A patch of exposed hydrophobic side chains, spread over strands and loops and bordered by charged residues, is the surface that this 92-residue minibinder covers. It belongs to the molybdopterin synthase sulfur carrier subunit of Anopheles gambiae.

Target sequence: MSNTDSVRVKLLFFAKSRELAGVSGTDDFLVPHAEIKCSELLDLICNRYNLSIIRNNVILAHNEQYCADLSETIRIRNGDELAVIPPISGG

Starting binder: QPPGSTKLAVVVPKDGVPGGVSRFILYENGTVEPSGDSPAFDKYITKYSRKDLAEIMDKVAKANPDKSPDELAKLMQDELEKYGLSVEVFVQ

Modelled complex:
């Protein structure tokens, strides 16, 4: 992929992640590569939005699908949604 | 057309990541409707549709117009649990 493959996405924050981030979301978050490892993506978001304290317990969702394995690489397109869902009580 | 006064809610199964996330639009007037597609969630909730869940959450939102997002999420979650769903609700 060329170095011009960055994409812009929506971020959504809920409950504790909204509280820590200080905003409910953004419509314009820059992801540096369209194909990106879930762990790297989560690190970028948590570092930008002060979520490091819950980083290991949040769920990242891409277009309503969980990133269950953070070592996986996902493909993101412009206008996609990323949700940072706080720790759930079950399981 | 009401400008800029919508929020998102997500419904998340308590029992597992494979159940996915279901997204809903919450309008300022308390109307709730499903948003997007959630095939994994649809498979998870087999007995009800996402439209059924939206109707339940709609009633809760309209009965509680002055609740904070977190208070509303808990009320919606409690109501959905009466229908046998094991979920959490988060409101943007």
């Amino acid at each position: 992929m060329s170095n011009t493959d960055s994409v812009r996405v929506k971020l959504l924050f809920f409950a504790k992640s909204r509280e820590l981030a200080g905003v409910s979301g953004t419509d314009d978050f820059l992801v540096p590569h369209a194909e990106i490892k879930c762990s790297e993506l989560l690190d970028l978001i948590c570092n930008r939005y002060n979520l490091s304290i819950i980083r290991n317990n949040v769920i990242l969702a891409h277009n309503e699908q969980y990133c269950a394995d953070l070592s996986e690489t996902i493909r993101i397109r412009n206008g996609d949604e990323l949700a940072v869902i706080p720790p759930i009580s079950g399981g | 057309q009401p400008p800029g006064s919508t929020k998102l809610a997500v419904v998340v199964p308590k029992d597992g990541v494979p159940g996915g996330v279901s997204r809903f639009i919450l309008y300022e007037n308390g109307t709730v409707e499903p948003s997007g597609d959630s095939p994994a969630f649809d498979k998870y909730i087999t007995k009800y549709s996402r439209k059924d869940l939206a109707e339940i959450m709609d009633k809760v939102a309209k009965a509680n117009p002055d609740k904070s997002p977190d208070e509303l999420a808990k009320l919606m979650q409690d109501e959905l649990e009466k229908y046998g769903l094991s979920v959490e609700v988060f409101v943007q």

Every structure and change in binding here is predicted, not measured. Each round mutates the best design so far, and only improvements are carried forward.

What happens when the binder takes R to I at position 23 and K to E at position 51? Predicted affinity probably decreases. R23, on the second strand, forms salt bridges with target E64 and E81, whereas uncharged I23 only grazes E64 in a shifted pose. Position 51, in the second helix, makes no lasting contact either way, but its share in the result cannot be separated out.

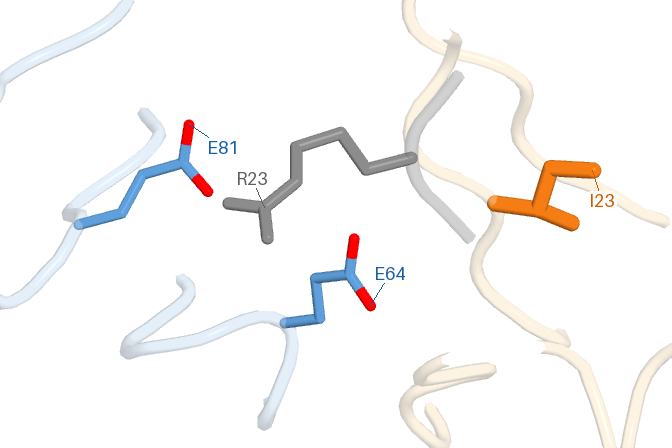
R to I at position 23 near target E64 and E81, with the old side chain gray, the new one orange and target residues blue. Each close-up shows one of several predicted models, with close polar atoms joined by dashes; a bond that most other predictions lack is treated as absent in the text.

How about K to M at position 14, D to R at position 37 and D to Y at position 70? The predicted effect is strongly negative, leaving no reliable binding pose. Beforehand, K14 rests on target G90, D37 brushes target E64, and D70 in the third helix pairs with target R18. Tyrosine cannot keep that salt bridge, which may contribute.

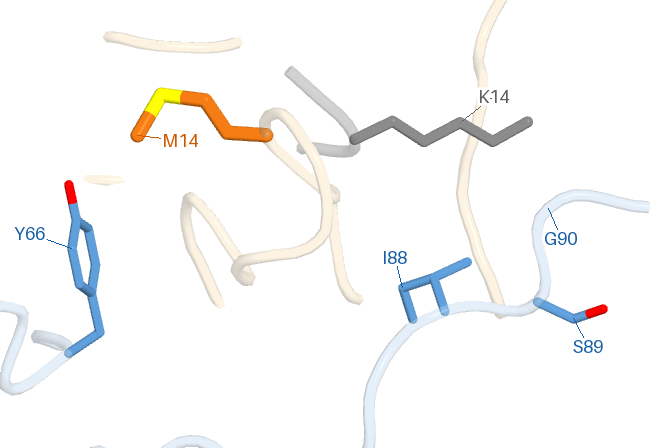
K to M at position 14, with target Y66, I88, S89 and G90.

What do two added methyl groups do, through G to A at positions 19 and 20? They probably reduce predicted affinity, and the binder's placement becomes uncertain. On the second strand, G19 has no regular partner, while the G20 backbone hydrogen-bonds to target Y66. Alanine may fit this particular arrangement less easily than flexible glycine.

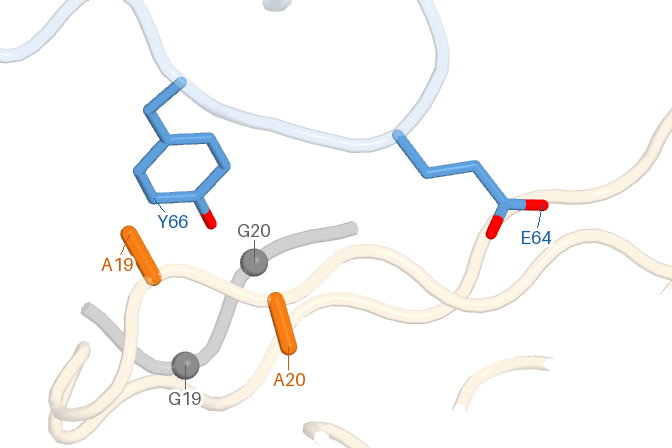
G to A at positions 19 and 20, beside target E64 and Y66.

What follows from P to L at position 13 and V to A at position 91? Predicted affinity is about the same. Position 13 gives up only faint contacts with target Y66 and I88. On the fourth strand, A91 keeps the hydrogen bond to target R18 and adds one to target A15. Both use its backbone, which may explain the tolerance for a smaller side chain.

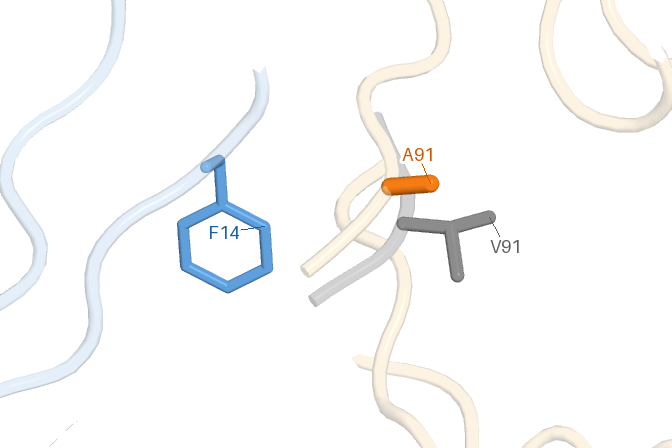
V to A at position 91, near target F14.

Where do A to F at position 9 and F to Y at position 90 lead? Predicted affinity decreases sharply, and no dependable pose emerges. A9 just reaches target F14, and the binder's F90 lies among target F14, I85, P86 and I88. A new ring could crowd this hydrophobic patch, and a hydroxyl could be costly to bury there.

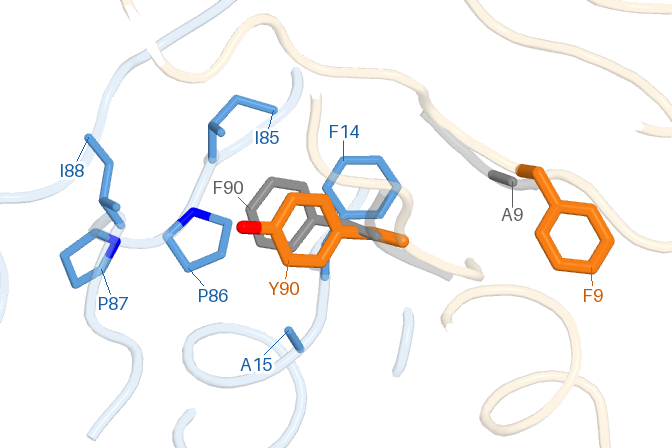
A to F at position 9 and F to Y at position 90, with target F14, I85, P86 and I88.

What would you expect from V to I at position 21, R to I at position 23 and D to S at position 37? The set is expected to reduce affinity, and its pose is unresolved. V21 originally shares a backbone hydrogen bond with target E64 and leans on target Y66 and I85. Since R23 and D37 also reach E64, the mutations may jointly disturb the fit around it.

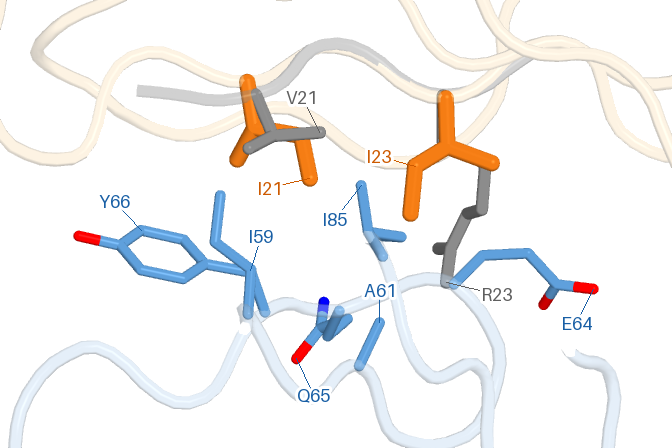
V to I at position 21 and R to I at position 23 near target E64, Y66 and I85, with the old binder laid onto the new pose.

And P to E at position 13 with R to I at position 23? Predicted affinity increases greatly, and both mutations are kept. The binder shifts, E13 settles against target I88, and I23 trades arginine's salt bridges for packing against target F14 and E64, with a backbone hydrogen bond to E64. On the first strand, K7 and A9 replace V10 against target F14, and K7 pairs with target E81. Given the first round, the value of I23 seems to depend on its accompanying mutation.

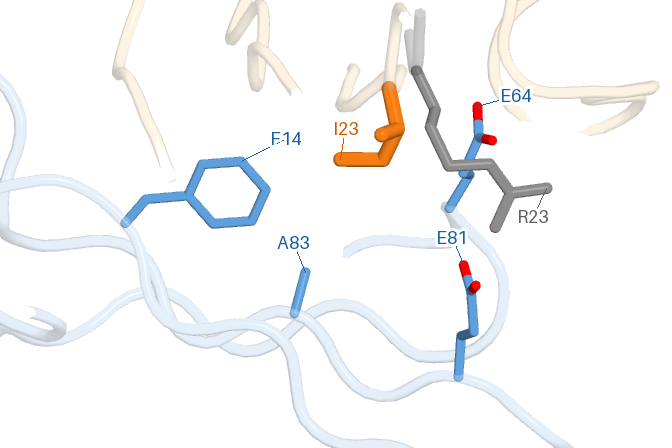
R to I at position 23, with target F14, E64, E81 and A83.

What comes of E to P at position 13 and E to S at position 88? The predicted effect is heavily negative, with no trustworthy pose. Both glutamates lie against target I88, and E88 also hydrogen-bonds to the side chain and backbone of target S89. Serine has less reach, and restoring proline may disfavor the shifted arrangement.

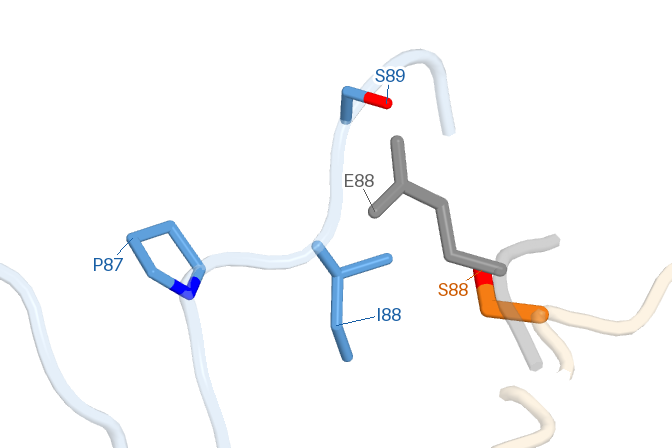
E to S at position 88, beside target P87, I88 and S89.

How does the binder fare with A to L at position 40 and Q to L at position 92? Predicted affinity decreases steeply, and the binder cannot be placed with confidence. A40, in the first helix, sits against target Q65. The terminal Q92 touches target F14 and S24 and hydrogen-bonds to the S24 backbone, something a leucine side chain cannot do, though either mutation could be responsible.

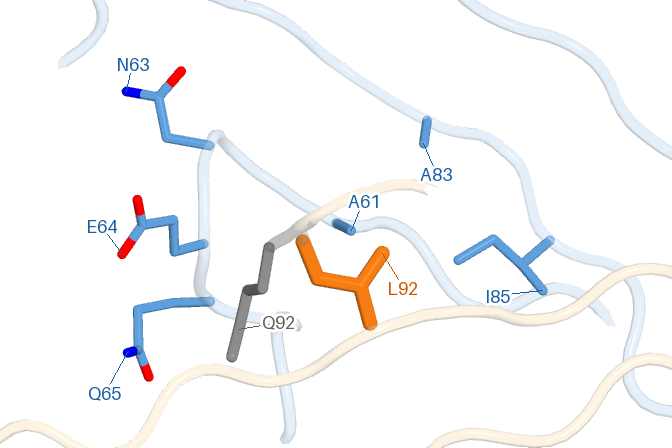
Q to L at position 92 with target N63, E64 and Q65, the old binder overlaid on the new pose.

What do two aromatic rings bring, V to F at position 21 and V to Y at position 91? They are expected to reduce affinity greatly. V21 contacts target A61, and F21 extends to target E64, Y66, A83 and I85 as well. Yet Y91 loses the backbone hydrogen bond to target R18, and the binder's A9 and V11 leave target I85. The added bulk may displace well-seated neighbors.

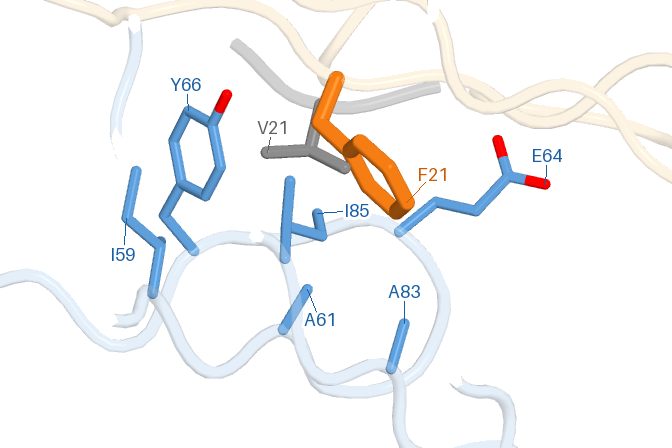
V to F at position 21, among target A61, E64, Y66, A83 and I85.

What about G to L at position 16 and G to Y at position 19? A large decrease in predicted affinity follows, without a clear pose. G16, in a loop, only skims target I88, and G19 does the same at target Y66. Such light contacts explain little, so crowding or backbone strain is only a guess.

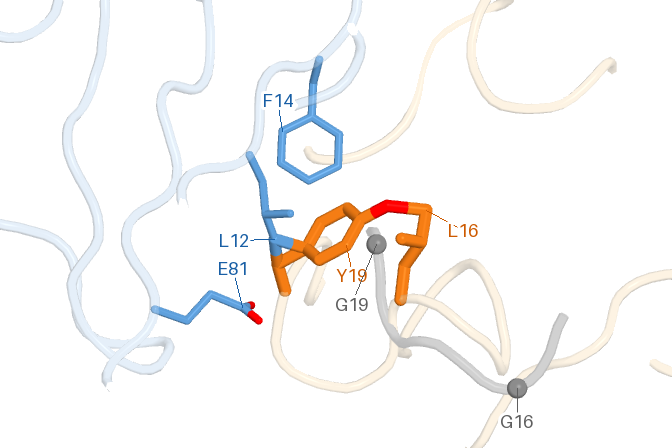
G to L at position 16 and G to Y at position 19 with target L12, F14 and E81, the old binder overlaid on the new pose.

How do A to N at position 40, E to T at position 88 and V to E at position 91 add up? The predicted effect is roughly neutral. N40 hydrogen-bonds to target Q65 and E91 gains a salt bridge to target R18, while the shorter T88 loses the hydrogen bonds to target S89. Gains and losses may cancel.

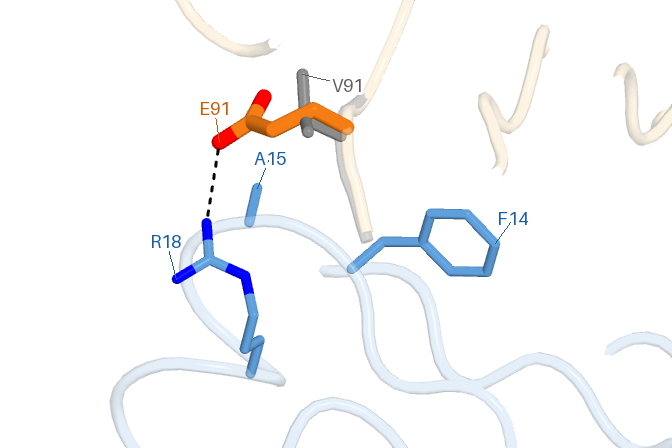
V to E at position 91, with target F14, A15 and R18.

What is the effect of two new charges, V to K at position 17 and A to E at position 40? Predicted affinity increases, making this the best design so far. K17 brushes target I88, where valine has no steady contact, and E40 touches target Q65 more lightly than alanine does. The binder's G36 gains a backbone hydrogen bond to target E64, but the mutated side chains offer no clear explanation.

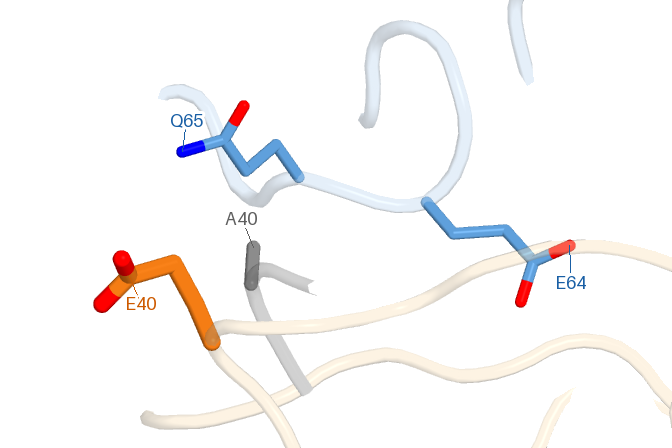
A to E at position 40, near target E64 and Q65.

What if L to F at position 8 comes with I to G at position 23? The predicted effect is severely negative, and no convincing pose remains. L8 hardly reaches target F14, whereas I23 presses against both F14 and target E64. Glycine removes that packing and may loosen the strand, although the larger F8 could also interfere.

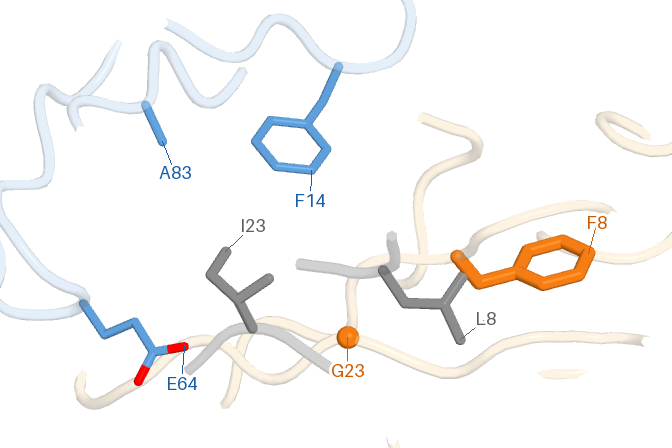
L to F at position 8 and I to G at position 23, with target F14, E64 and A83.

Which way do A to T at position 9, S to K at position 22 and Q to S at position 92 take the design? Predicted affinity decreases greatly, and the pose is again uncertain. A9 fits against target F14 and I85, S22 hydrogen-bonds to target E64, and Q92 spans target F14, R18 and S24. Larger residues may not fit the first two sites, and serine may fall short at the third.

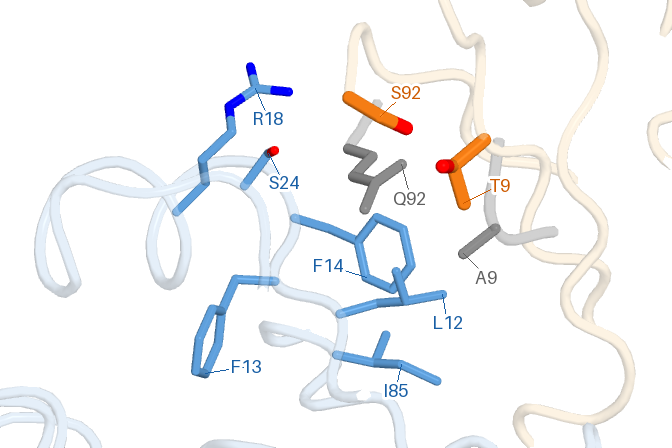
A to T at position 9 and Q to S at position 92, with target F14, R18, S24 and I85.

What happens when E to L at position 13 joins G to A at positions 19 and 20? The trio is expected to enhance affinity slightly and is carried forward. L13 keeps the contact with target I88, plausibly a better hydrophobic match, and the binder's V21 gains target I85. Both alanines merely graze target Y66. Unlike in the third round, G20 has no hydrogen bond to lose, which may explain why they are now tolerated.

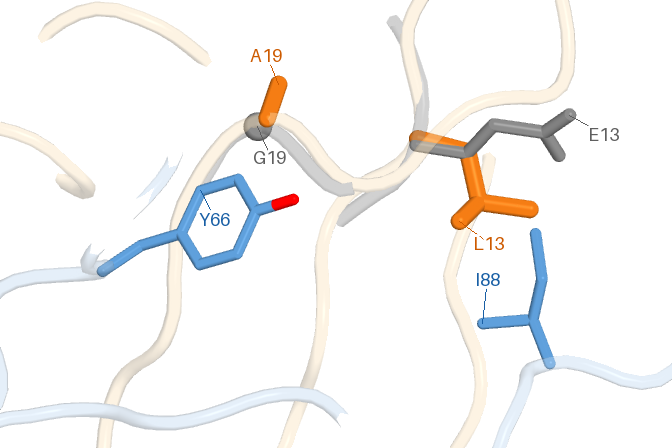
E to L at position 13 and G to A at position 19, beside target Y66 and I88.

How do E to S at position 40 and Q to Y at position 92 turn out? The predicted effect is negative. S40 gains a hydrogen bond to target Q65, and Y92 keeps glutamine's contacts while adding target L12. The cost may lie elsewhere: the binder's D70 loses its salt bridge to target R18, G36 loses its bond to target E64, and K7 approaches the like-charged target K10.

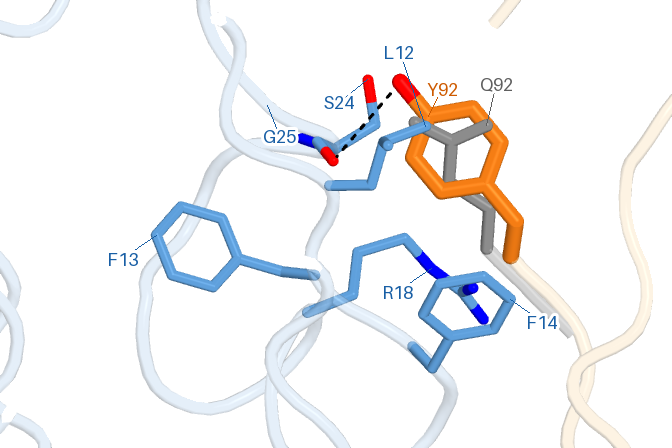
Q to Y at position 92, with target L12, F14, R18 and S24.

And what of A to G at position 19 with E to A at position 40? Predicted affinity is essentially unchanged, so neither is kept. Position 19 still skims target Y66, while A40 regains packing against target Q65 and the binder's G36 loses its bond to target E64. Neither A19 nor E40 appears essential.

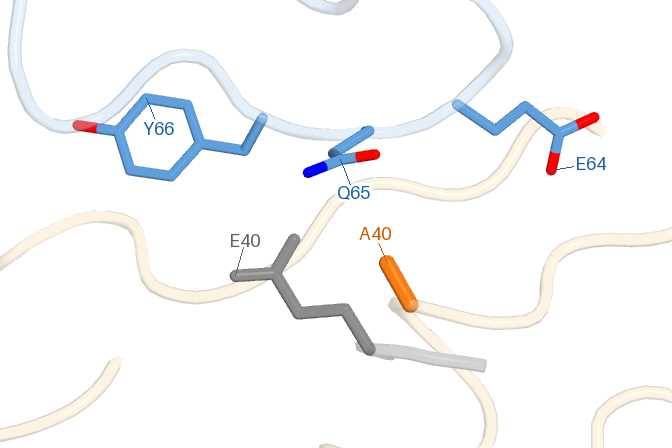
E to A at position 40, near target E64, Q65 and Y66.

The best design overall comes from the sixteenth round. It differs from the start by L13, K17, A19, A20, I23 and E40, and its predicted affinity is far higher.

Final binder: QPPGSTKLAVVVLKDGKPAAVSIFILYENGTVEPSGDSPEFDKYITKYSRKDLAEIMDKVAKANPDKSPDELAKLMQDELEKYGLSVEVFVQ

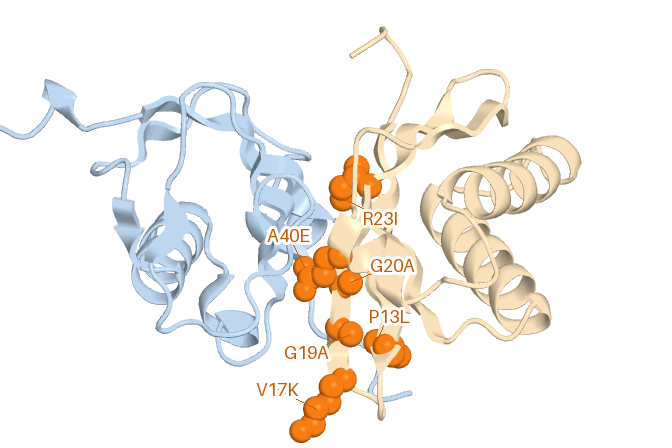
The final complex, with the target pale blue, the binder pale orange and side chains that differ from the start as orange spheres.

Against this target, the predictions favor a closely fitted hydrophobic center: binder A9, I23 and F90 against target F14, V11 and V21 against target I85, and leucine or glutamate at position 13 against target I88. Around it they favor matched polar partners, with K7 at target E81, D70 at target R18, S22 and S38 at target E64, E88 at target S89 and Q92 at target S24. Position 91 bonds through its backbone to target A15 and R18, and appears to accept valine, alanine or glutamate.

The predictions disfavor designs with larger residues at positions 9 and 21, tyrosine at 70, 90 or 91, glycine at 23, bulky groups at 16 and 19, or a replacement for Q92. These mutations all come in combinations, so each warning is tentative, but together they favor side chains that fit without costing their neighbors' contacts.